A tyrosine on a helix of the target, protein DA1 from Bacteroides, stood where the tail and first helix of a 73-residue minibinder came together. All structures and outcomes here were computed, not measured, with each effect obtained by comparing predicted interfaces.

Target sequence: MTLSSFYLLDFPNTFNGIIPIYDSKHLDMGVKEALCTLNTLGIQINEDKVRYFIKTHQEMEELHESASGLCIPTVFKTYDIWVLEDLPYVYFKSVLAHELGHVWLFENEIKLNDMECEGFCQLLSHQILFSDFALNSNSEARIVAARTDEIYGDGFRLMKRKLDTLGWQQLLILLKYDI

Starting binder: MKLSKEEYDERLDAPIRVLARFLVNFPDYAKEFAGKTLDEIVERISENKDEYREKYKEMEEAYEAGDLPFLLR

Modelled complex:
């Protein structure tokens, strides 16, 4: 048997190089791309308040089982974003966009229930994936949209309906000012 | 952001599966991996991640050069 039987065509949803985040350059590139995407939507992040960390599996598991990203507010009203090591770069960007969504909600003192909160942050994941030309980006975007769980899946669909009705500008106004 | 255990494991294994397909096209690794399934190769790489970190760099260089799609065929 030849090793050529490991052709990419047996690989169900990726075709091009899925490069894991193993270097600070990947973090820097992803942060730049995520902030740029969010800014085009009208979501501006105060970068002086945000720090980014790549964390090992063990470090992440100590705080949250199976978490790929965390947004941790500090007592100084700054935010630590943790991302899991070795994530595929395209998925990692979607995790960054999601966690930056939490930063924006915290900074604007927007109070949402869990489903709305995670649903909004999933809209940002979907947006960065949908706007990316990498082959596996479309697959990841479909996975975001197709989740079946109540918090992330139904949350995404709830907030997507609002987004489709209002557009980004009006959705953000609604979130900031609807008391 | 939280994933199910299956989703979490799939995301962690995906780069390893790509690396395995990258490496099996080269004679030294073809010999090392001879007779193994993809899952067995992935497990071997997973258990020795530090040993294979430099290979991710080589794979990234192949990607940047436009070579990776042809190497994963």
């Amino acid at each position: 048997m030849t090793l050529s039987s490991f052709y990419l065509l047996d690989f169900p949803n990726t075709f091009n190089g899925i490069i894991p985040i193993y270097d600070s350059k990947h973090l820097d590139m992803g942060v730049k791309e995520a902030l740029c995407t969010l800014n085009t939507l009208g979501i501006q992040i105060n970068e002086d308040k945000v720090r980014y960390f790549i964390k090992t599996h063990q470090e992440m598991e100590e705080l949250h089982e199976s978490a790929s990203g965390l947004c941790i507010p500090t007592v100084f009203k700054t935010y630590d974003i943790w991302v899991l090591e070795d994530l595929p770069y395209v998925y990692f960007k979607s995790v960054l966009a999601h966690e930056l969504g939490h930063v924006w909600l915290f900074e604007n003192e927007i109070k949402l229930n869990d489903m709305e909160c995670e649903g909004f942050c999933q809209l940002l994941s979907h947006q960065i994936l949908f706007s990316d030309f990498a082959l596996n980006s479309n697959s990841e975007a479909r996975i975001v949209a197709a989740r079946t769980d109540e918090i992330y899946g139904d949350g995404f669909r709830l907030m997507k309906r609002k987004l489709d009705t209002l557009g980004w500008q009006q959705l953000l106004i609604l979130l900031k000012y609807d008391i | 952001m939280k994933l199910s255990k299956e989703e979490y494991d799939e995301r962690l294994d995906a780069p390893i599966r790509v690396l395995a397909r990258f490496l099996v096209n080269f004679p030294d690794y073809a010999k090392e991996f001879a007779g193994k399934t993809l899952d067995e190769i992935v497990e071997r790489i997973s258990e020795n991640k530090d040993e294979y970190r430099e290979k991710y760099k080589e794979m990234e260089e192949a990607y940047e050069a436009g070579d990776l799609p042809f190497l994963l065929r």

That tyrosine, Tyr91, met binder Met1, Leu3 and Arg11, while the tail's backbone paired with target Ser66, Ser68 and Gly69. The binder's first helix covered largely hydrophobic ground, and its third lay along a more polar patch around target Tyr22. This design was the initial reference, the best so far against which a mutant was judged. All mutations were in the binder.

## Mutant 1

With leucine in place of Lys2 and lysine in place of Glu60, the design was predicted to bind worse. The backbone of Lys2 had hydrogen-bonded to target Tyr152, and Glu60, on the third helix, had bonded to target Tyr22, Lys25 and His26. The mutant could not be placed reliably, and neither mutation could be blamed alone.

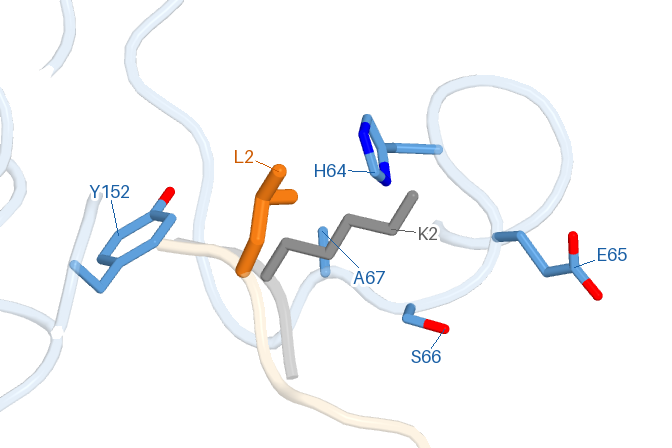
Leucine (orange) in place of Lys2 (gray), near target His64, Ser66 and Tyr152 (blue). Throughout, dashed lines are the polar contacts of just the one model drawn; only those that persist from model to model count as bonds in the text.

## Mutant 2

Threonine in place of Lys2 and tyrosine in place of Leu3 weakened the modelled interaction. Leu3 had paired its backbone with target Ser66 and leaned on target Tyr91. No dependable complex emerged; perhaps a rigid ring fitted that stretch of tail poorly.

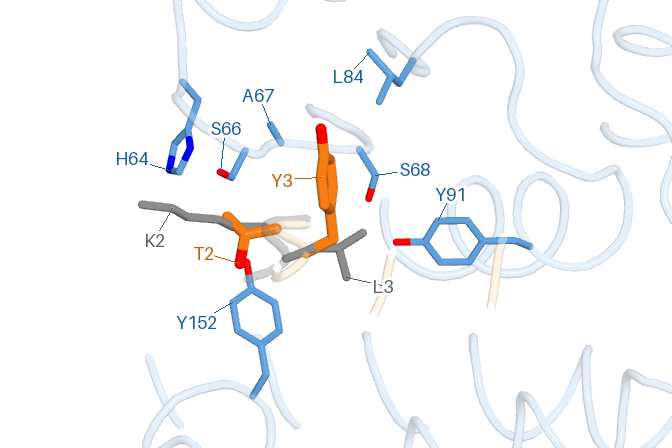
Threonine and tyrosine in place of Lys2 and Leu3, near target Ser66, Tyr91 and Tyr152.

## Mutant 3

For lysine in place of Arg11, phenylalanine in place of both Leu38 and Glu60, and glutamate in place of Arg53, the predicted effect was negative. Arg11, Arg53 and Glu60 had formed salt bridges with target Glu140, Asp86 and Lys25, respectively, and Leu38 had rested on target Phe6. Docking became uncertain, possibly in part because Glu53 would face another acid.

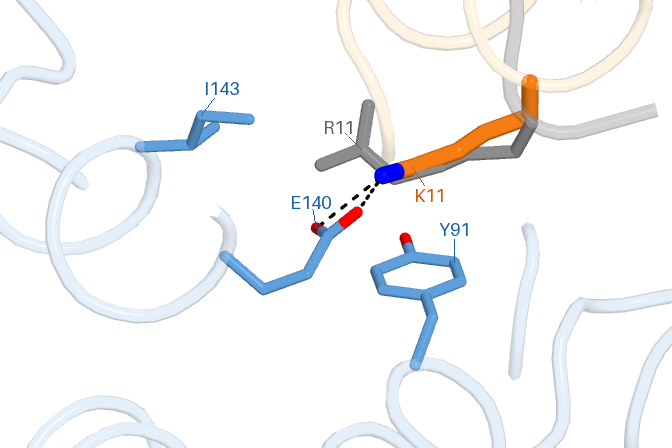
Lysine in place of Arg11, near target Tyr91, Glu140 and Ile143.

## Mutant 4

The modelled interaction got weaker with histidine in place of Lys2, aspartate in place of Leu12, asparagine in place of Arg17 and threonine in place of Arg73. Neither arginine had contributed much contact, but Leu12, on the first helix, had lain against target His57 and Leu84. Burying a charge there was a plausible cost, though no trustworthy structure confirmed it.

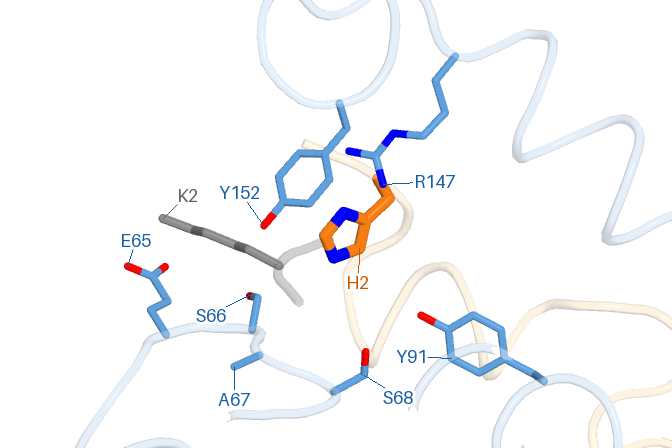
Histidine in place of Lys2, overlaid on the reference pose, near target Ser66 and Tyr152.

## Mutant 5

Arginine in place of Leu68 and glycine in place of Arg73 had a negative predicted effect. In the binder's terminal loop, Leu68 had made no lasting contact and Arg73 had only grazed target Tyr7. The contacts did not explain why the binder's placement became unreliable.

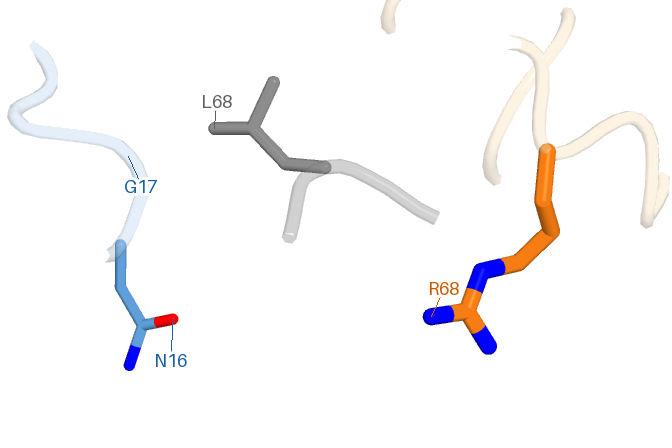
Arginine in place of Leu68, overlaid on the reference pose, near target Asn16 and Gly17.

## Mutant 6

A mutant with methionine in place of Tyr29 and phenylalanine in place of Tyr63 was predicted to bind worse. Loop residue Tyr29 had lacked a regular partner, and Tyr63, on the third helix, had merely brushed target Asn16. Again the complex became uncertain without an evident cause.

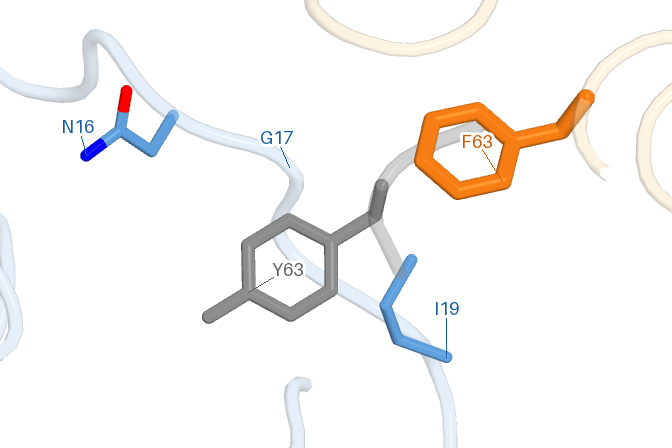
Phenylalanine in place of Tyr63, overlaid on the reference pose, near target Asn16 and Ile19.

## Mutant 7

Phenylalanine in place of Leu3, alanine in place of Glu10, lysine in place of Arg53 and tryptophan in place of Tyr63 made the modelled interaction weaker. Glu10 had held no steady contact, and Lys53 kept the charge suited to target Asp86. Extra aromatic bulk near target Tyr91 or Asn16 may have interfered, but the new contacts were too uncertain to read.

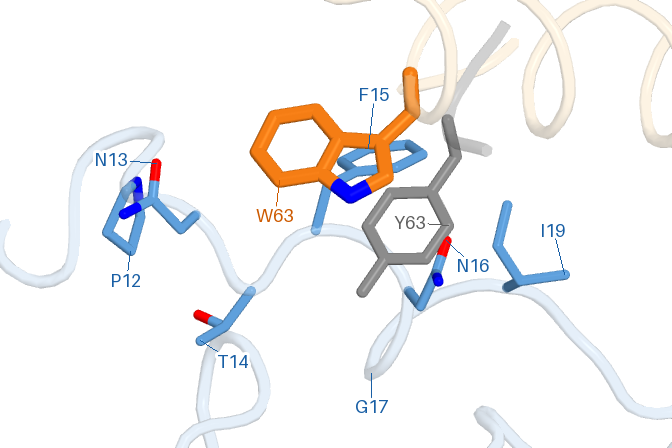
Tryptophan in place of Tyr63, near target Pro12, Phe15 and Asn16.

## Mutant 8

The predicted effect of aspartate in place of both Arg21 and Glu64 was negative. From the first helix, Arg21 had hydrogen-bonded to the backbone of target Phe6 and stretched across target Tyr7 and Phe11, whereas Glu64 had hardly reached target Lys25. No convincing pose remained, perhaps because a short acid could neither donate that bond nor cover those rings.

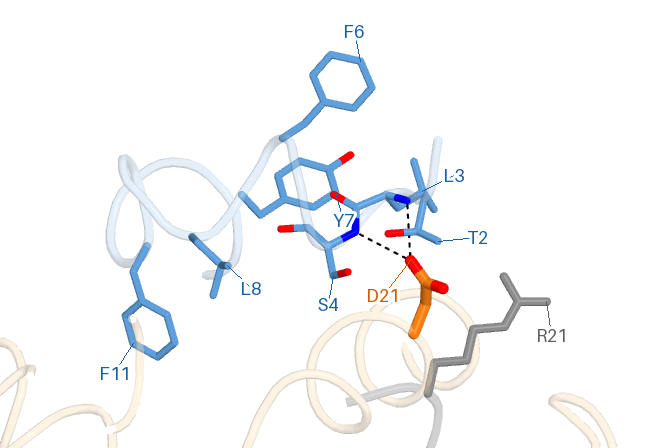
Aspartate in place of Arg21, near target Phe6, Tyr7 and Phe11.

## Mutant 9

With isoleucine in place of Leu3, phenylalanine in place of Val18, leucine in place of Phe33 and arginine in place of Lys57, the design was predicted to bind better. Ile3 kept the tail's contacts with target Ser66 and Tyr91 and added packing against target Ser68. Phe18, on the first helix, reached beyond target Phe11 and Ile18 to Ile19. Leu33 had no stable partner, and Arg57 stayed on target Tyr22.

The binder also shifted, bringing its Tyr8 to target Glu85 and Leu87 while Lys2 lost its bond to target Tyr152. Broader packing may have helped, though no mutation was isolated. All four entered the new reference.

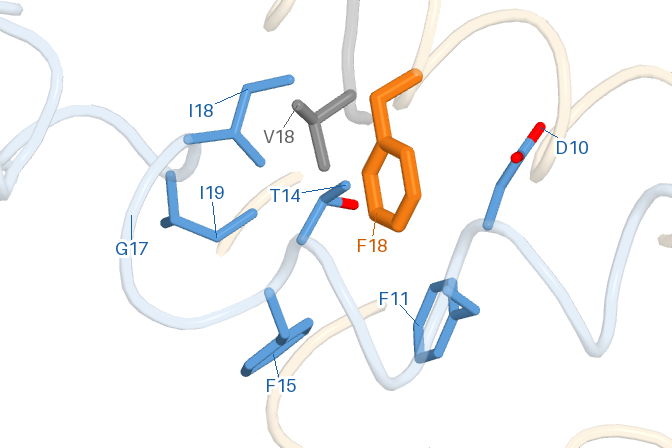
Phenylalanine in place of Val18, near target Phe11, Ile18 and Ile19.

## Mutant 10

Leucine in place of Lys2 and lysine in place of Arg57 strengthened the modelled interaction. Lys2 had only skimmed the surface, whereas Leu2 settled against target His64, Ser66 and Tyr152. Position 57 touched target Tyr22 either way, so the hydrophobic tail contact seemed the likelier contributor. Elsewhere, binder Phe70 gained target Leu8 and binder Phe18 left target Ile19. Both mutations were carried forward.

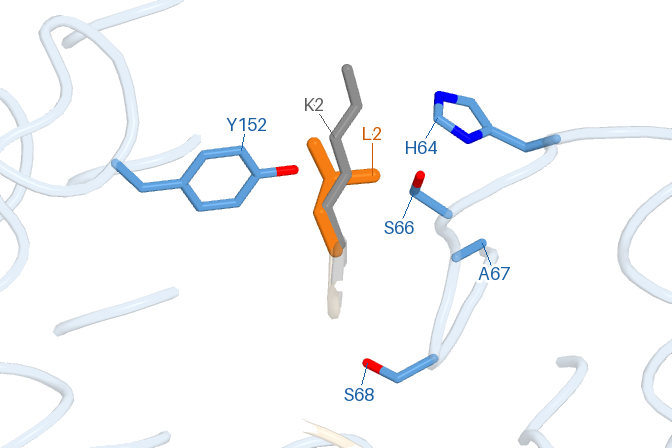
Leucine in place of Lys2, near target His64, Ser66 and Tyr152.

## Mutant 11

Arginine in place of Lys57, leucine in place of Met59, tyrosine in place of Phe70 and lysine in place of Leu72 had a negative predicted effect. Arg57 gained a salt bridge to target Asp23, but Leu59 lost methionine's hold on target Phe11 and Phe15. In the terminal loop, Tyr70 moved from target Leu8 to Phe11, and Lys72 found no partner. Losing the flexible methionine against those rings may have outweighed the new bridge.

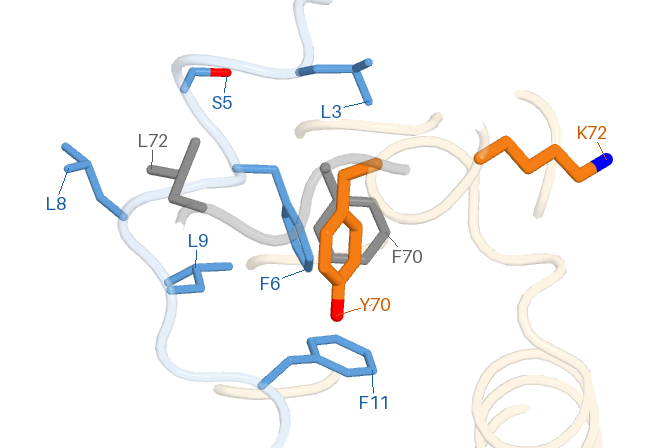
Tyrosine and lysine in place of Phe70 and Leu72, near target Leu8, Leu9 and Phe11.

## Mutant 12

The modelled interaction got far weaker with phenylalanine in place of Arg11, histidine in place of Phe22, and isoleucine in place of both Asn25 and Glu60. Phe22 and Asn25 had bordered target Phe6, while Arg11 had lain on target Pro88 and Tyr91 and bridged to target Glu140. Phenylalanine could not supply that charge, one possible reason why no reliable complex formed.

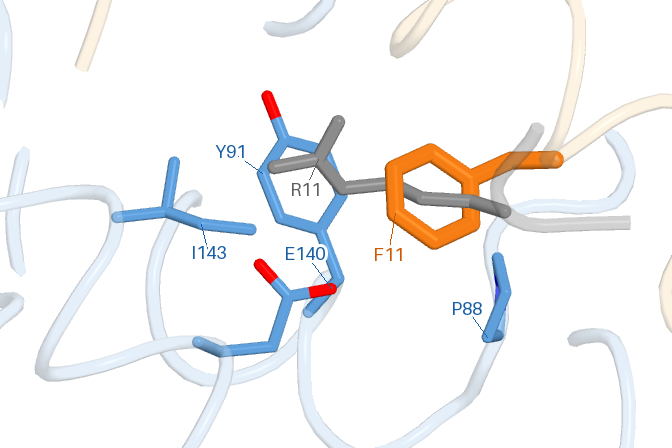
Phenylalanine in place of Arg11, overlaid on the reference pose, near target Pro88, Tyr91 and Glu140.

## Mutant 13

Given alanine in place of Arg11, tryptophan in place of Phe18, aspartate in place of Glu60 and serine in place of Tyr63, the design was predicted to bind much worse. The small residues presumably gave up Arg11's bridge and Tyr63's packing on target Phe11 and Pro12, while tryptophan may have crowded target Ile18. The pose was too doubtful to tell.

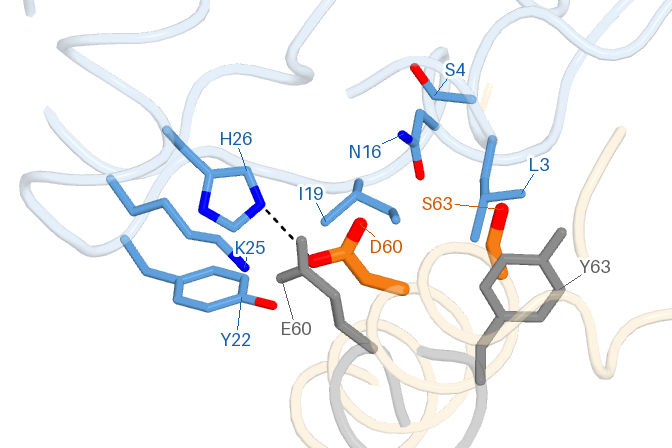
Aspartate and serine in place of Glu60 and Tyr63, near target Asn16, Tyr22 and Lys25.

## Mutant 14

Glutamate in place of both Arg53 and Tyr56 had a strongly negative predicted effect. On the third helix, Arg53 had paired with target Asp86, and Tyr56 had covered target Ile19, Pro20 and Tyr22. Charge repulsion and lost hydrophobic cover probably explained the failure to dock convincingly.

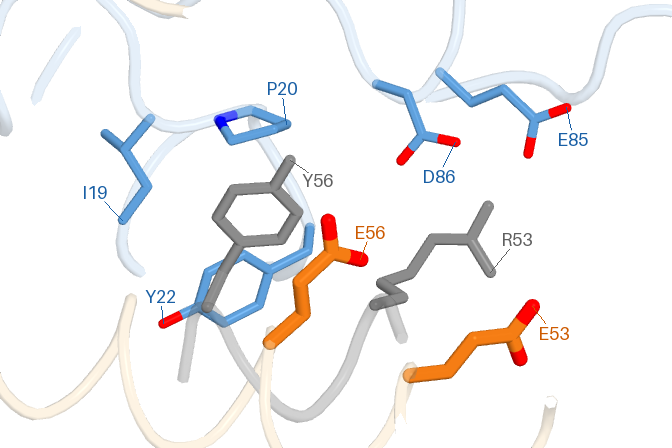
Glutamates in place of Arg53 and Tyr56, overlaid on the reference pose, near target Pro20, Tyr22 and Asp86.

## Mutant 15

Leucine in place of Phe22 and tyrosine in place of Glu60 left the modelled interaction much weaker. Position 22 remained marginal. Tyr60 kept a contact with target Phe15 but lost the polar bonds to target Tyr22, Lys25 and His26. The binder shifted, parting its Tyr56, Met59 and Phe70 from target Tyr22, Phe11 and Leu8, respectively, so the cost may have been widely spread.

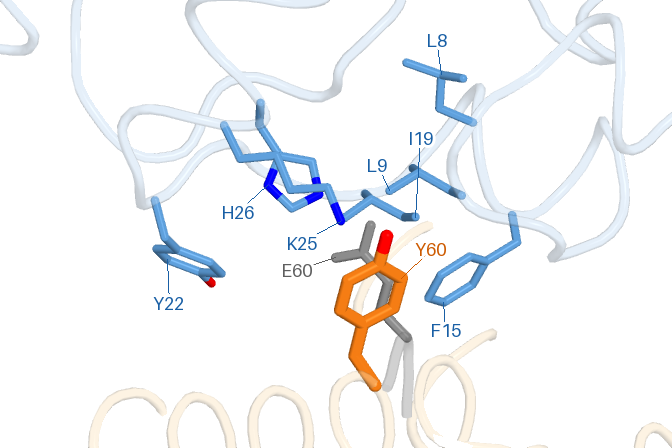
Tyrosine in place of Glu60, near target Phe15, Tyr22, Lys25 and His26.

## Mutant 16

With leucine in place of Lys57 and serine in place of Phe70, the predicted effect was negative. Leu57 still touched target Tyr22, but Ser70, probably too small and polar, let go of target Leu8. The pose also moved, separating binder Phe18 from target Thr14 and breaking binder Glu60's bond to target Tyr22.

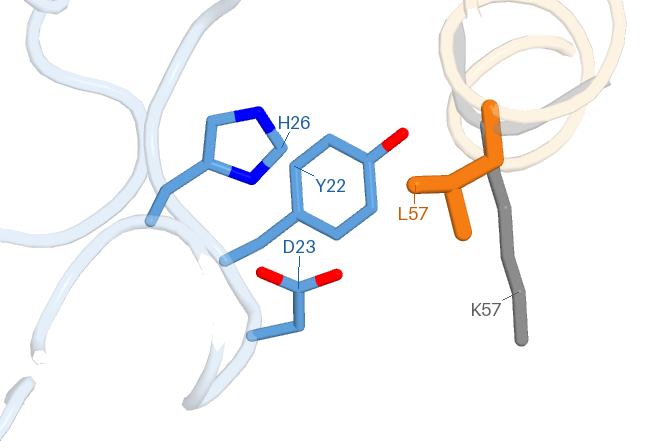
Leucine in place of Lys57, near target Tyr22, Asp23 and His26.

## Mutant 17

A mutant with valine in place of Phe18 and lysine in place of Glu60 was predicted to bind far better. Val18 kept target Ile18 and traded target Phe6, Phe11 and Thr14 for Leu8. Lys60 gave up glutamate's polar bonds and lay against target Tyr22. Binder Lys57 gained a bridge to target Asp23 and binder Leu12 reached target Pro88, although some aromatic packing went and binder Asp50 approached the like-charged target Glu85.

A more positive third helix may have suited the nearby target acids. Yet Lys60 had also featured in the unsuccessful first mutant, so any benefit apparently depended on context. Both mutations joined the reference.

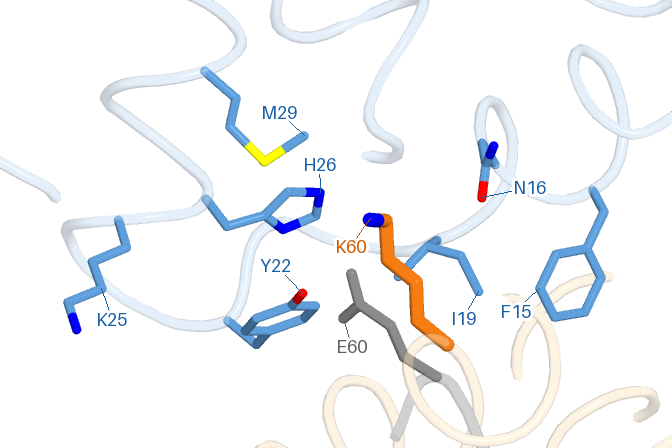
Lysine in place of Glu60, near target Tyr22, Lys25 and His26.

## Mutant 18

Isoleucine in place of Val18, methionine in place of Arg53, tyrosine in place of Lys57 and phenylalanine in place of Tyr63 greatly weakened the modelled interaction. Arg53 had bridged to target Glu85 and Asp86, Lys57 to target Asp23, and Tyr63 had hydrogen-bonded to the backbone of target Leu9. Removing those charges and the hydroxyl plausibly explained the lack of a credible pose.

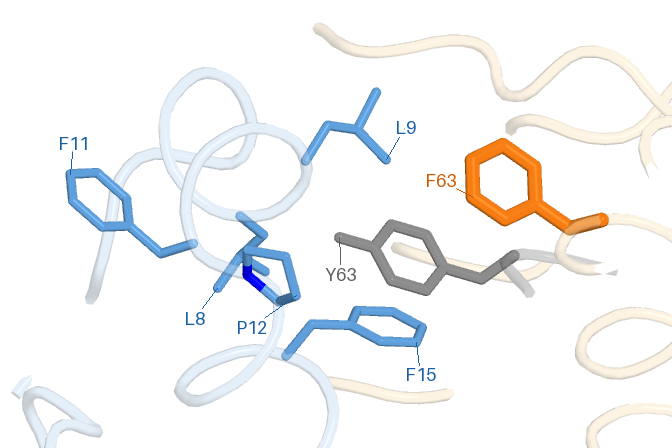
Phenylalanine in place of Tyr63, overlaid on the reference pose, near target Leu9, Pro12 and Phe15.

## What the predictions favored

Mutant 17 was the best design, predicted to bind far better than the start, from which it differed by Leu2, Ile3, Leu33 and Lys60.

Final binder: MLISKEEYDERLDAPIRVLARFLVNFPDYAKELAGKTLDEIVERISENKDEYREKYKEMKEAYEAGDLPFLLR

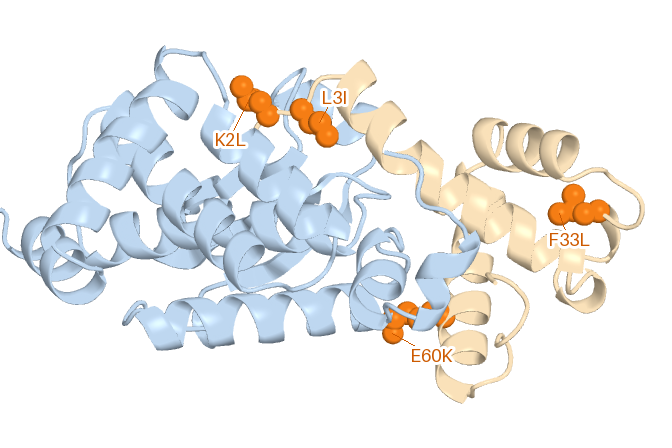
The final complex, with the target pale blue, the binder pale orange and side chains that differ from the start as orange spheres.

The predictions favored a hydrophobic binder tail, its backbone paired with target Ser66, Ser68 and Gly69, with Met1 and Ile3 on target Tyr91 and Leu2 on target Tyr152. On the first helix, they favored aromatic Tyr8 against target His57 and Leu84, Arg11 bridging to target Glu140, and compact nonpolar residues at 12, 15 and 18.

The third helix did best with long, basic side chains at 53, 57 and 60, gathered around target Tyr22 with target Asp23, Glu85 and Asp86 nearby. Beside them, binder Tyr56 covered target Ile19 and Pro20, and binder Met59 and Tyr63 covered target Phe15.

Disfavored mutants carried aromatics at binder position 3, acids at 12, 21, 53 or 56, or replacements for Arg11, Arg53 or Tyr63. Because mutations always came in groups, these predicted preferences were firmer for the combinations than for any single residue.